Mutating a nanobody against the DNA base-flipping protein YbcN

Target, YbcN from Gammaproteobacteria: FRMVLKPWREKRSLSQNALSHMWYSEISEYLISRGKTFATPAWVKDALKHTYLGYETKDLVDVVTGDITTIQSLRHTSDLDTGEMYVFLCKVEAWAMNIGCHLTIPQSSEFQQLRDKQEA

Starting nanobody, numbered sequentially: EVQLVESGGGVVQPGGSLRLSCAASGFTDDINIMYWYRQAAGIERELIASITDDGTTDYADSVKGRFTISRDNSENTMYLQMNSLRAEDTGLYYCVKLLVYPRRPPGFDFVWGQGTLVTVSS

Predicted structure:
């Protein structure tokens, strides 16, 4: 029997997924304050996915005929690995800076930790 | 198609003033946030001012108090009044418009003008 005494919540960094949702809210507030009342956080997420994540090509094979149909499917952020998510967030940050929207980057966030590793 | 055309750049002495203009043309569905950027040689583009269609403005610290962005709703024209110009204000000045696509699909894009050159030299 062993008691685990570490307070796990105190050591957890803000994940890239959690940071992205905070940024969608900050961008939403920025756009709404400038008259774009349709720009909810959910809308912002969708618009950024379409702008910076884009589509992937999939080939579907008809098992009866052997025919190949090529379709495009919008990529999901849930399908991104840690590095791909980092690149996406960098694009979002650069875009926000370009419009004067200053996003919050907590020092303890996974995003900042990954950035620090690349700069080291 | 949205097009932006800048004018009013030139050579001016330090402490002088210039007024830049940006004429916007073309149909746009709903988004009217416009920006001034500048780019000095060897430096990345800098966002210096923004204005919305309702007149809300924002400025970079480097130009606050010296530059004034404004718009003339009747002429579809944006202006940048630049006062107390300094050598570091030298650069190519761009008019920029953010396009926001609400659907089909939702997304963002930027329209850039070709730029107008401002040179501040003694």
């Amino acid at each position: 029997f062993r008691m685990v005494l570490k307070p796990w919540r105190e050591k957890r960094s803000l994940s890239q997924n959690a940071l992205s949702h905070m940024w969608y809210s900050e961008i939403s507030e920025y756009l709404i304050s400038r008259g774009k009342t349709f720009a909810t956080p959910a809308w912002v997420k969708d618009a950024l996915k379409h702008t910076y994540l884009g589509y992937e090509t999939k080939d579907l094979v008809d098992v009866v005929t052997g025919d190949i149909t090529t379709i495009q499917s919008l990529r999901h952020t849930s399908d991104l690995d840690t590095g791909e998510m980092y690149v996406f967030l960098c694009k979002v940050e650069a875009w926000a800076m370009n419009i004067g929207c200053h996003l919050t980057i907590p020092q303890s966030s996974e995003f900042q930790q990954l950035r620090d590793k690349q700069e080291a | 198609e949205v097009q932006l055309v800048e004018s009013g750049g030139g050579v001016v002495q330090p402490g002088g003033s210039l007024r830049l203009s940006c004429a916007a043309s073309g149909f746009t569905d709903d988004i009217n946030i416009m920006y001034w950027y500048r780019q000095a040689a060897g430096i990345e583009r800098e966002l210096i001012a923004s204005i919305t269609d309702d007149g809300t403005t924002d400025y970079a610290d480097s130009v606050k108090g010296r530059f004034t962005i404004s718009r003339d709703n009747s002429e579809n024209t944006m202006y940048l009044q630049m006062n107390s110009l300094r050598a570091e204000d030298t650069g190519l000045y761009y008019c920029v418009k953010l396009l926001v696509y609400p659907r089909r699909p939702p997304g963002f894009d930027f329209v850039w003008g070709q730029g107008t050159l401002v040179t501040v030299s003694s």

All structures and binding effects here are computed by a model, not measured.

1. After Phe110→Leu in CDR3, how well does the nanobody bind? Result: Far better than the start, by prediction, and this becomes the running best. Phe110 lies against the target's Trp95, Asn98 and Ile99, while leucine keeps only Asn98. However, the binder's Leu98 now reaches target Trp95, and its Tyr35 hydrogen-bonds to target Tyr30. The smaller hydrophobic side chain may let its neighbours settle closer.

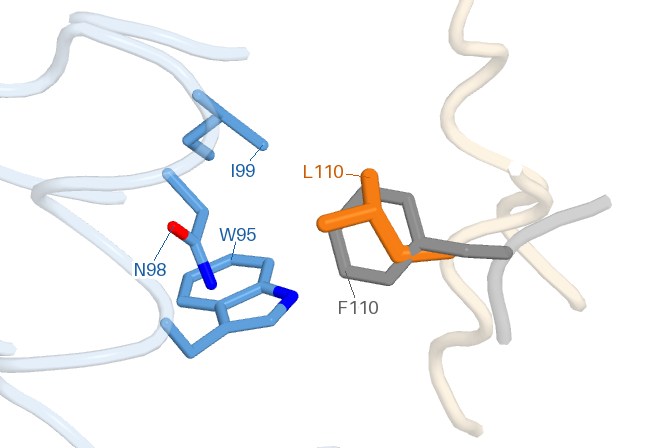
Phe110→Leu, with the old side chain gray, the new one orange, and target Trp95, Asn98 and Ile99 blue. Only one of the repeated predictions is pictured each time, with dashes for its possible hydrogen bonds; only those that persist from model to model count as bonds in the text.

2. What do Val100→Thr and Tyr101→Asn, both in CDR3, do to affinity? Result: They sharply reduce predicted affinity, so the running best stands. Val100 rests against target Lys36, Phe38 and Trp43, while Tyr101 only grazes that tryptophan. The variant cannot be placed reliably on the target. Threonine's hydroxyl may suit this aromatic patch poorly, but either mutation could be responsible.

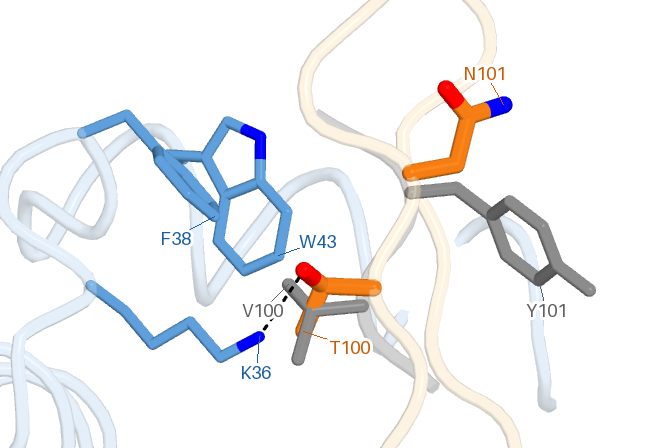
Val100→Thr and Tyr101→Asn, with target Lys36, Phe38 and Trp43.

3. Imagine the running best with Asn32→Gly in CDR1 and Pro106→Asn in CDR3. How would its affinity compare? Result: Predicted affinity is much lower, and the pair is dropped. Asn32 hardly meets target Lys36, but Pro106 nestles against Trp43, Asp46, Ala47 and His50 on a target helix. No dependable structure of the new complex emerges. Losing proline's rigid, well-packed ring is the likelier cause, though this round does not isolate it.

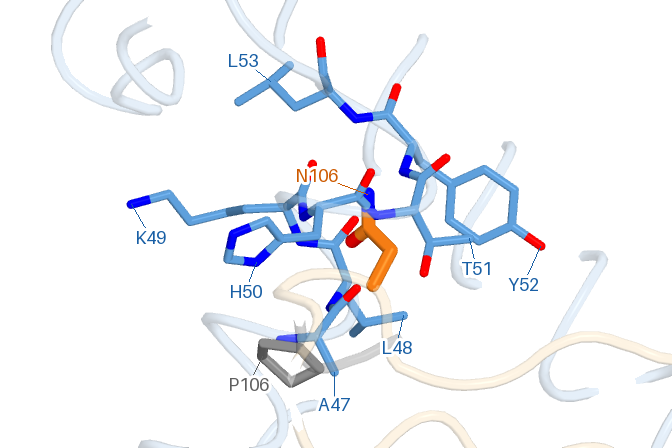
Pro106→Asn laid onto the earlier pose, with target residues including Ala47, His50 and Thr51.

4. Does the nanobody bind better with Tyr35→His in CDR1? Result: No, it is predicted to bind worse, and tyrosine stays. Histidine preserves the packing against target Ile99 but loses the hydrogen bond to target Tyr30, probably because its shorter side chain cannot span the distance.

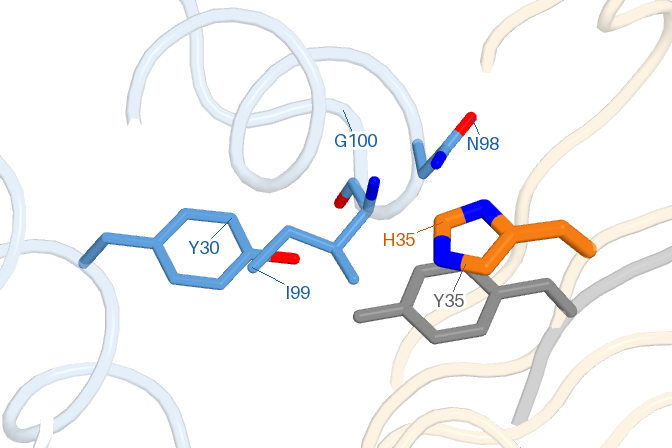
Tyr35→His, with target Tyr30, Asn98, Ile99 and Gly100.

5. After Tyr35→Val, how well does the nanobody bind? Result: It is expected to bind far less well than the running best, which is retained. The variant's position on the target is uncertain, so its contacts are unknown. Valine has neither a hydroxyl for target Tyr30 nor a broad ring for target Ile99, and may forfeit both of tyrosine's roles.

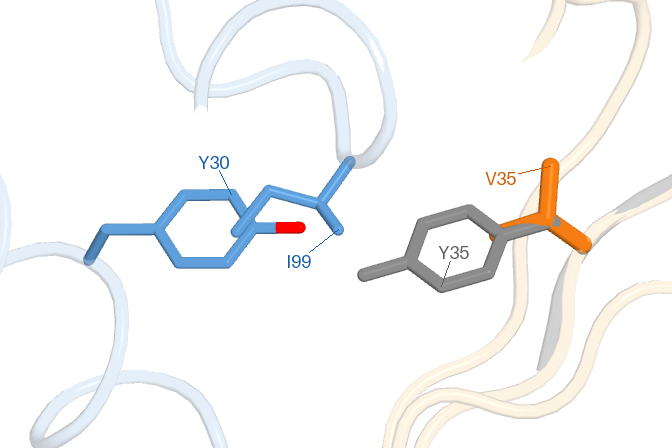
Tyr35→Val laid onto the earlier pose, with target Tyr30 and Ile99.

6. What do Ile31→Asp and Asn32→Asp in CDR1 do to affinity? Result: They raise predicted affinity, and both join the running best. Ile31 simply leans on Lys36 in a target loop, whereas Asp31 adds a salt bridge to it and touches target Phe38. Asp32 turns a faint contact with the same lysine into a backbone hydrogen bond. The binder's framework Tyr37 also gains a hydrogen bond to the backbone of target Met97. Negative charge plausibly complements the lysine, but the credit belongs to the pair.

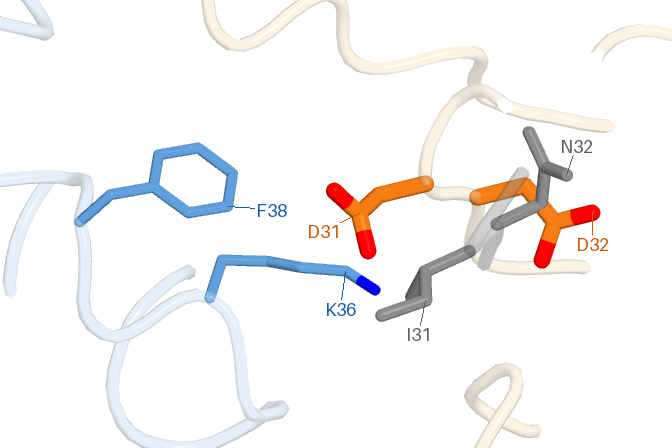
Ile31→Asp and Asn32→Asp, with the old binder laid onto the new pose beside target Lys36 and Phe38.

7. Imagine a version that differs from the running best only by Pro102→Leu in CDR3. How would its affinity compare? Result: Computed affinity is lower, so proline stays. Both residues contact target Phe38, but the backbone hydrogen bond to target Trp43 disappears with leucine. Proline's ring may hold the loop in the shape that bond requires.

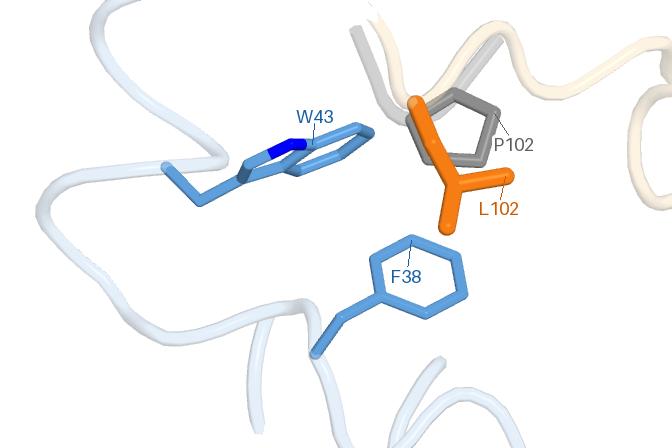
Pro102→Leu, with target Phe38 and Trp43.

8. Does the nanobody bind better with Gly107→Arg in CDR3? Result: Yes, it is predicted to bind better, and this becomes the running best. Glycine brushes target Trp43, Ala47 and Thr51, and arginine just as lightly brushes target Ala47, His50 and Thr51. These contacts do not explain the gain.

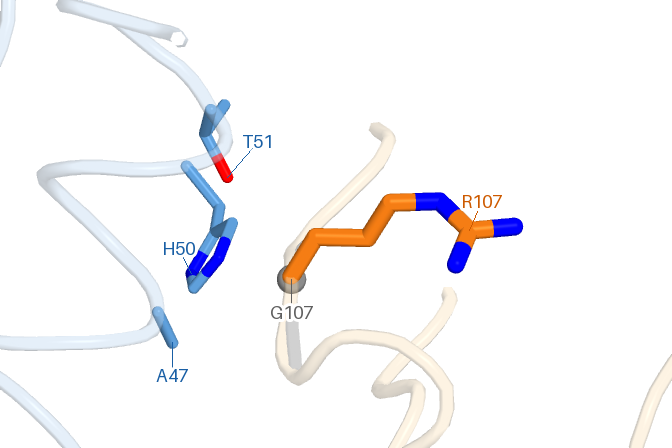
Gly107→Arg, with target Ala47, His50 and Thr51.

9. After Asp32→Asn and Arg107→Tyr, how well does the nanobody bind? Result: Less well than before, according to the prediction, and neither is kept. Asn32 lacks the backbone hydrogen bond to target Lys36, while Tyr107 skims the same helix residues as arginine. The missing bond may matter, but each mutation also removes a charge, and their effects cannot be separated.

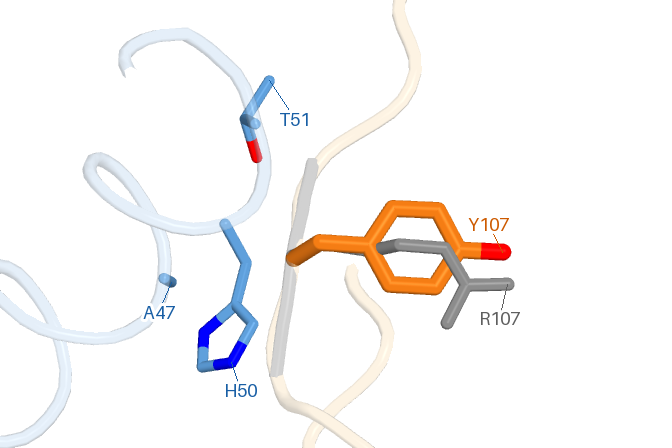
Arg107→Tyr, with target Ala47, His50 and Thr51.

10. What does Pro106→Trp do to affinity? Result: It greatly reduces predicted affinity, and the running best stands. Tryptophan keeps proline's contacts with target Trp43, Ala47 and His50, adding target Asp46 and a backbone hydrogen bond to His50. Yet binder Pro102 loses its hydrogen bond to target Trp43, and binder Pro105 leaves target His50. The bulky ring seems to gain its own contacts at the rest of the loop's expense.

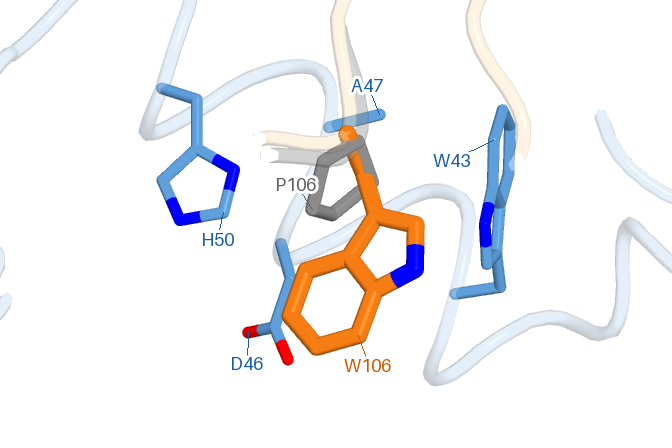
Pro106→Trp, with target Trp43, Asp46, Ala47 and His50.

11. Suppose the only change is Arg107→Pro. How would affinity compare with the running best? Result: Modelled affinity is far lower, so arginine stays. Where arginine only skims the helix, Pro107 presses against target Trp43, Ala47 and His50, and binder Pro106 loses those very contacts. A third consecutive proline may constrain the loop so that Pro106 sits poorly.

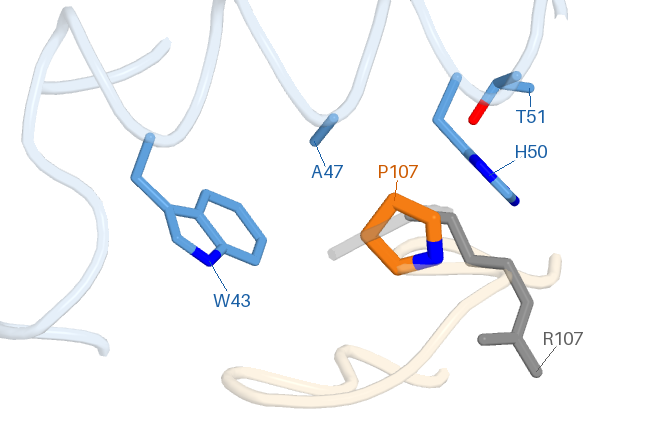
Arg107→Pro, with target Trp43, Ala47, His50 and Thr51.

12. Does the nanobody bind better with Arg107→Leu and Leu110→Ser? Result: No, predicted binding is far worse, and both are discarded. Leu107 makes the same glancing contacts as arginine. Ser110 gives up the packing against target Asn98 and scarcely reaches target Trp95, while binder Tyr37 loses its bond to target Met97. Serine may be too small and polar here, although Leu107 could contribute.

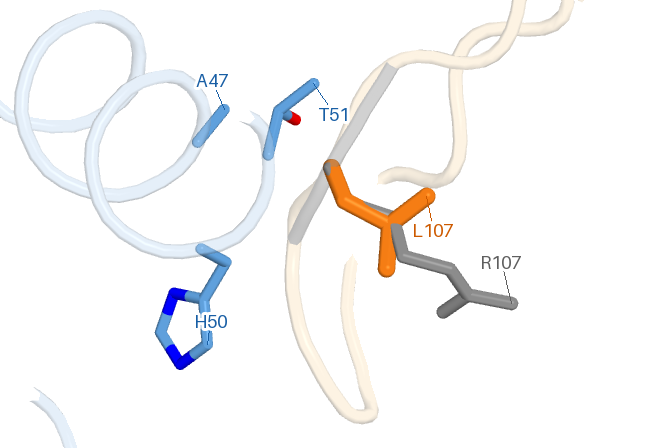
Arg107→Leu, with target Ala47, His50 and Thr51.

13. After Tyr101→Ser and Arg107→Pro, how well does the nanobody bind? Result: Far less well in the prediction, leaving the running best unchanged. Both positions make only marginal contact before and after. Elsewhere, binder Asp31 parts from target Phe38, binder Pro102 loses its bond to target Trp43, and binder Pro106 leaves target His50. This fits the loop disturbance suspected in round 11, but serine's share is unknown.

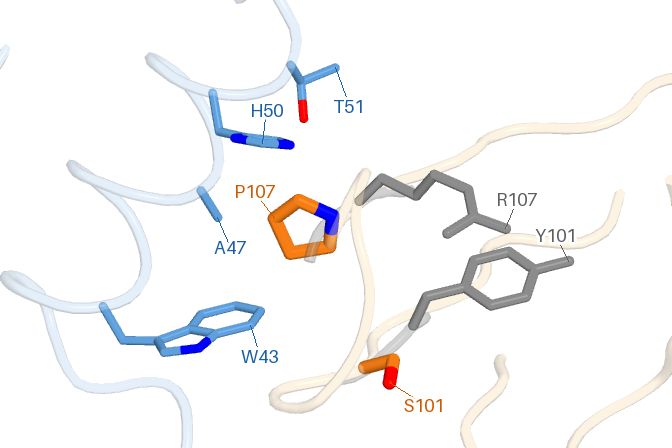
Arg107→Pro and Tyr101→Ser, with target Trp43, Ala47, His50 and Thr51.

14. What does Phe108→Thr in CDR3 do to affinity? Result: It reduces computed affinity, so phenylalanine stays. The ring sits among the target's Leu31, Trp43, Ala47, Leu48 and Trp95. Threonine retains only Trp95 and the backbone hydrogen bond to target Thr51. The binder's Val100, Tyr101 and Arg107 gain contacts while its Pro105 and Pro106 lose some, a rearrangement that apparently cannot make up for the underfilled hydrophobic pocket.

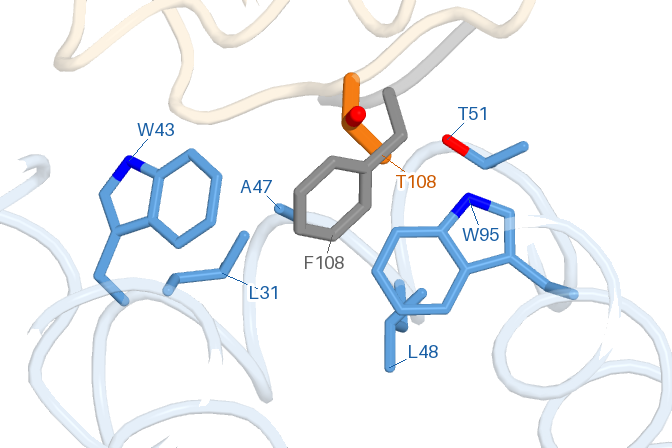
Phe108→Thr, with target Leu31, Trp43, Ala47, Leu48, Thr51 and Trp95.

15. Imagine the running best with Tyr101→Ala and Leu110→Tyr. How would its affinity compare? Result: Predicted affinity is much lower, and neither is kept. Position 101 remains peripheral, while Tyr110 trades packing against target Asn98 for a hydrogen bond to target Trp95. The binder shifts: its Asp29 and Asp53 gain salt bridges to target Lys36 and Arg34 respectively, and its Ile33 moves from target Arg34 to Ile99. Its Asp31 loses target Phe38, and its Asp32 loses the bond to target Lys36. Together with round 1, this suggests that an aromatic ring crowds position 110, though Ala101 may also matter.

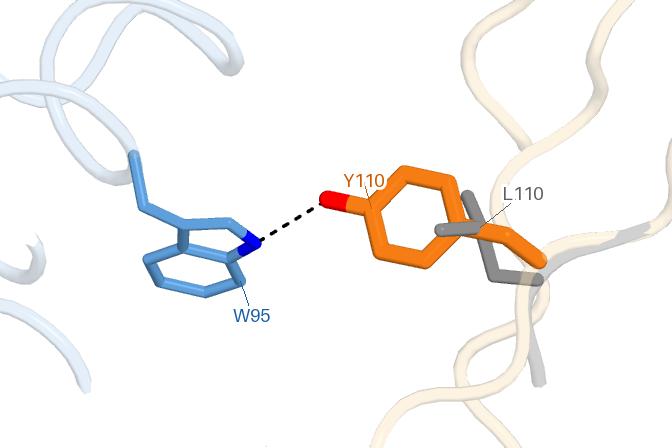
Leu110→Tyr, with the old binder laid onto the new pose beside target Trp95.

The best design overall comes from round 8 and is predicted to bind far better than the start. It carries Ile31→Asp, Asn32→Asp, Gly107→Arg and Phe110→Leu.

Its sequence: EVQLVESGGGVVQPGGSLRLSCAASGFTDDDDIMYWYRQAAGIERELIASITDDGTTDYADSVKGRFTISRDNSENTMYLQMNSLRAEDTGLYYCVKLLVYPRRPPRFDLVWGQGTLVTVSS

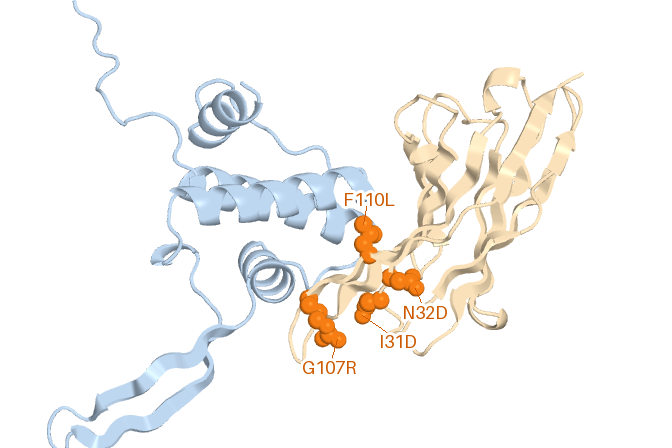
The final complex, with the target pale blue, the binder pale orange, and side chains that differ from the start as orange spheres.

Against YbcN, the predictions favor a CDR3 that is hydrophobic where it meets the target. The binder's Phe108 fills the pocket between helices, its Val100 and Pro102 cover target Phe38 and Trp43, and its Pro105 and Pro106 lie against target His50. Leucine is preferred at binder position 110, apparently for its moderate size. Arginine fares best of the residues tried at binder position 107, for reasons the contacts leave open.

Around that core, the predictions favor acidic side chains facing the target's basic ones: binder Asp31, Asp32 and Asp53 at target Lys36, and binder Asp58 at target Arg34. Binder position 35 calls for tyrosine's reach to target Tyr30, while the framework's Tyr37, Arg45 and Trp112, none mutated here, meet target Asn98. The predictions argue against shortening the binder's Tyr35 or Phe108, replacing its Pro102 or Pro106, or placing proline at 107. Extra contacts at one position can cost the neighbouring residues theirs.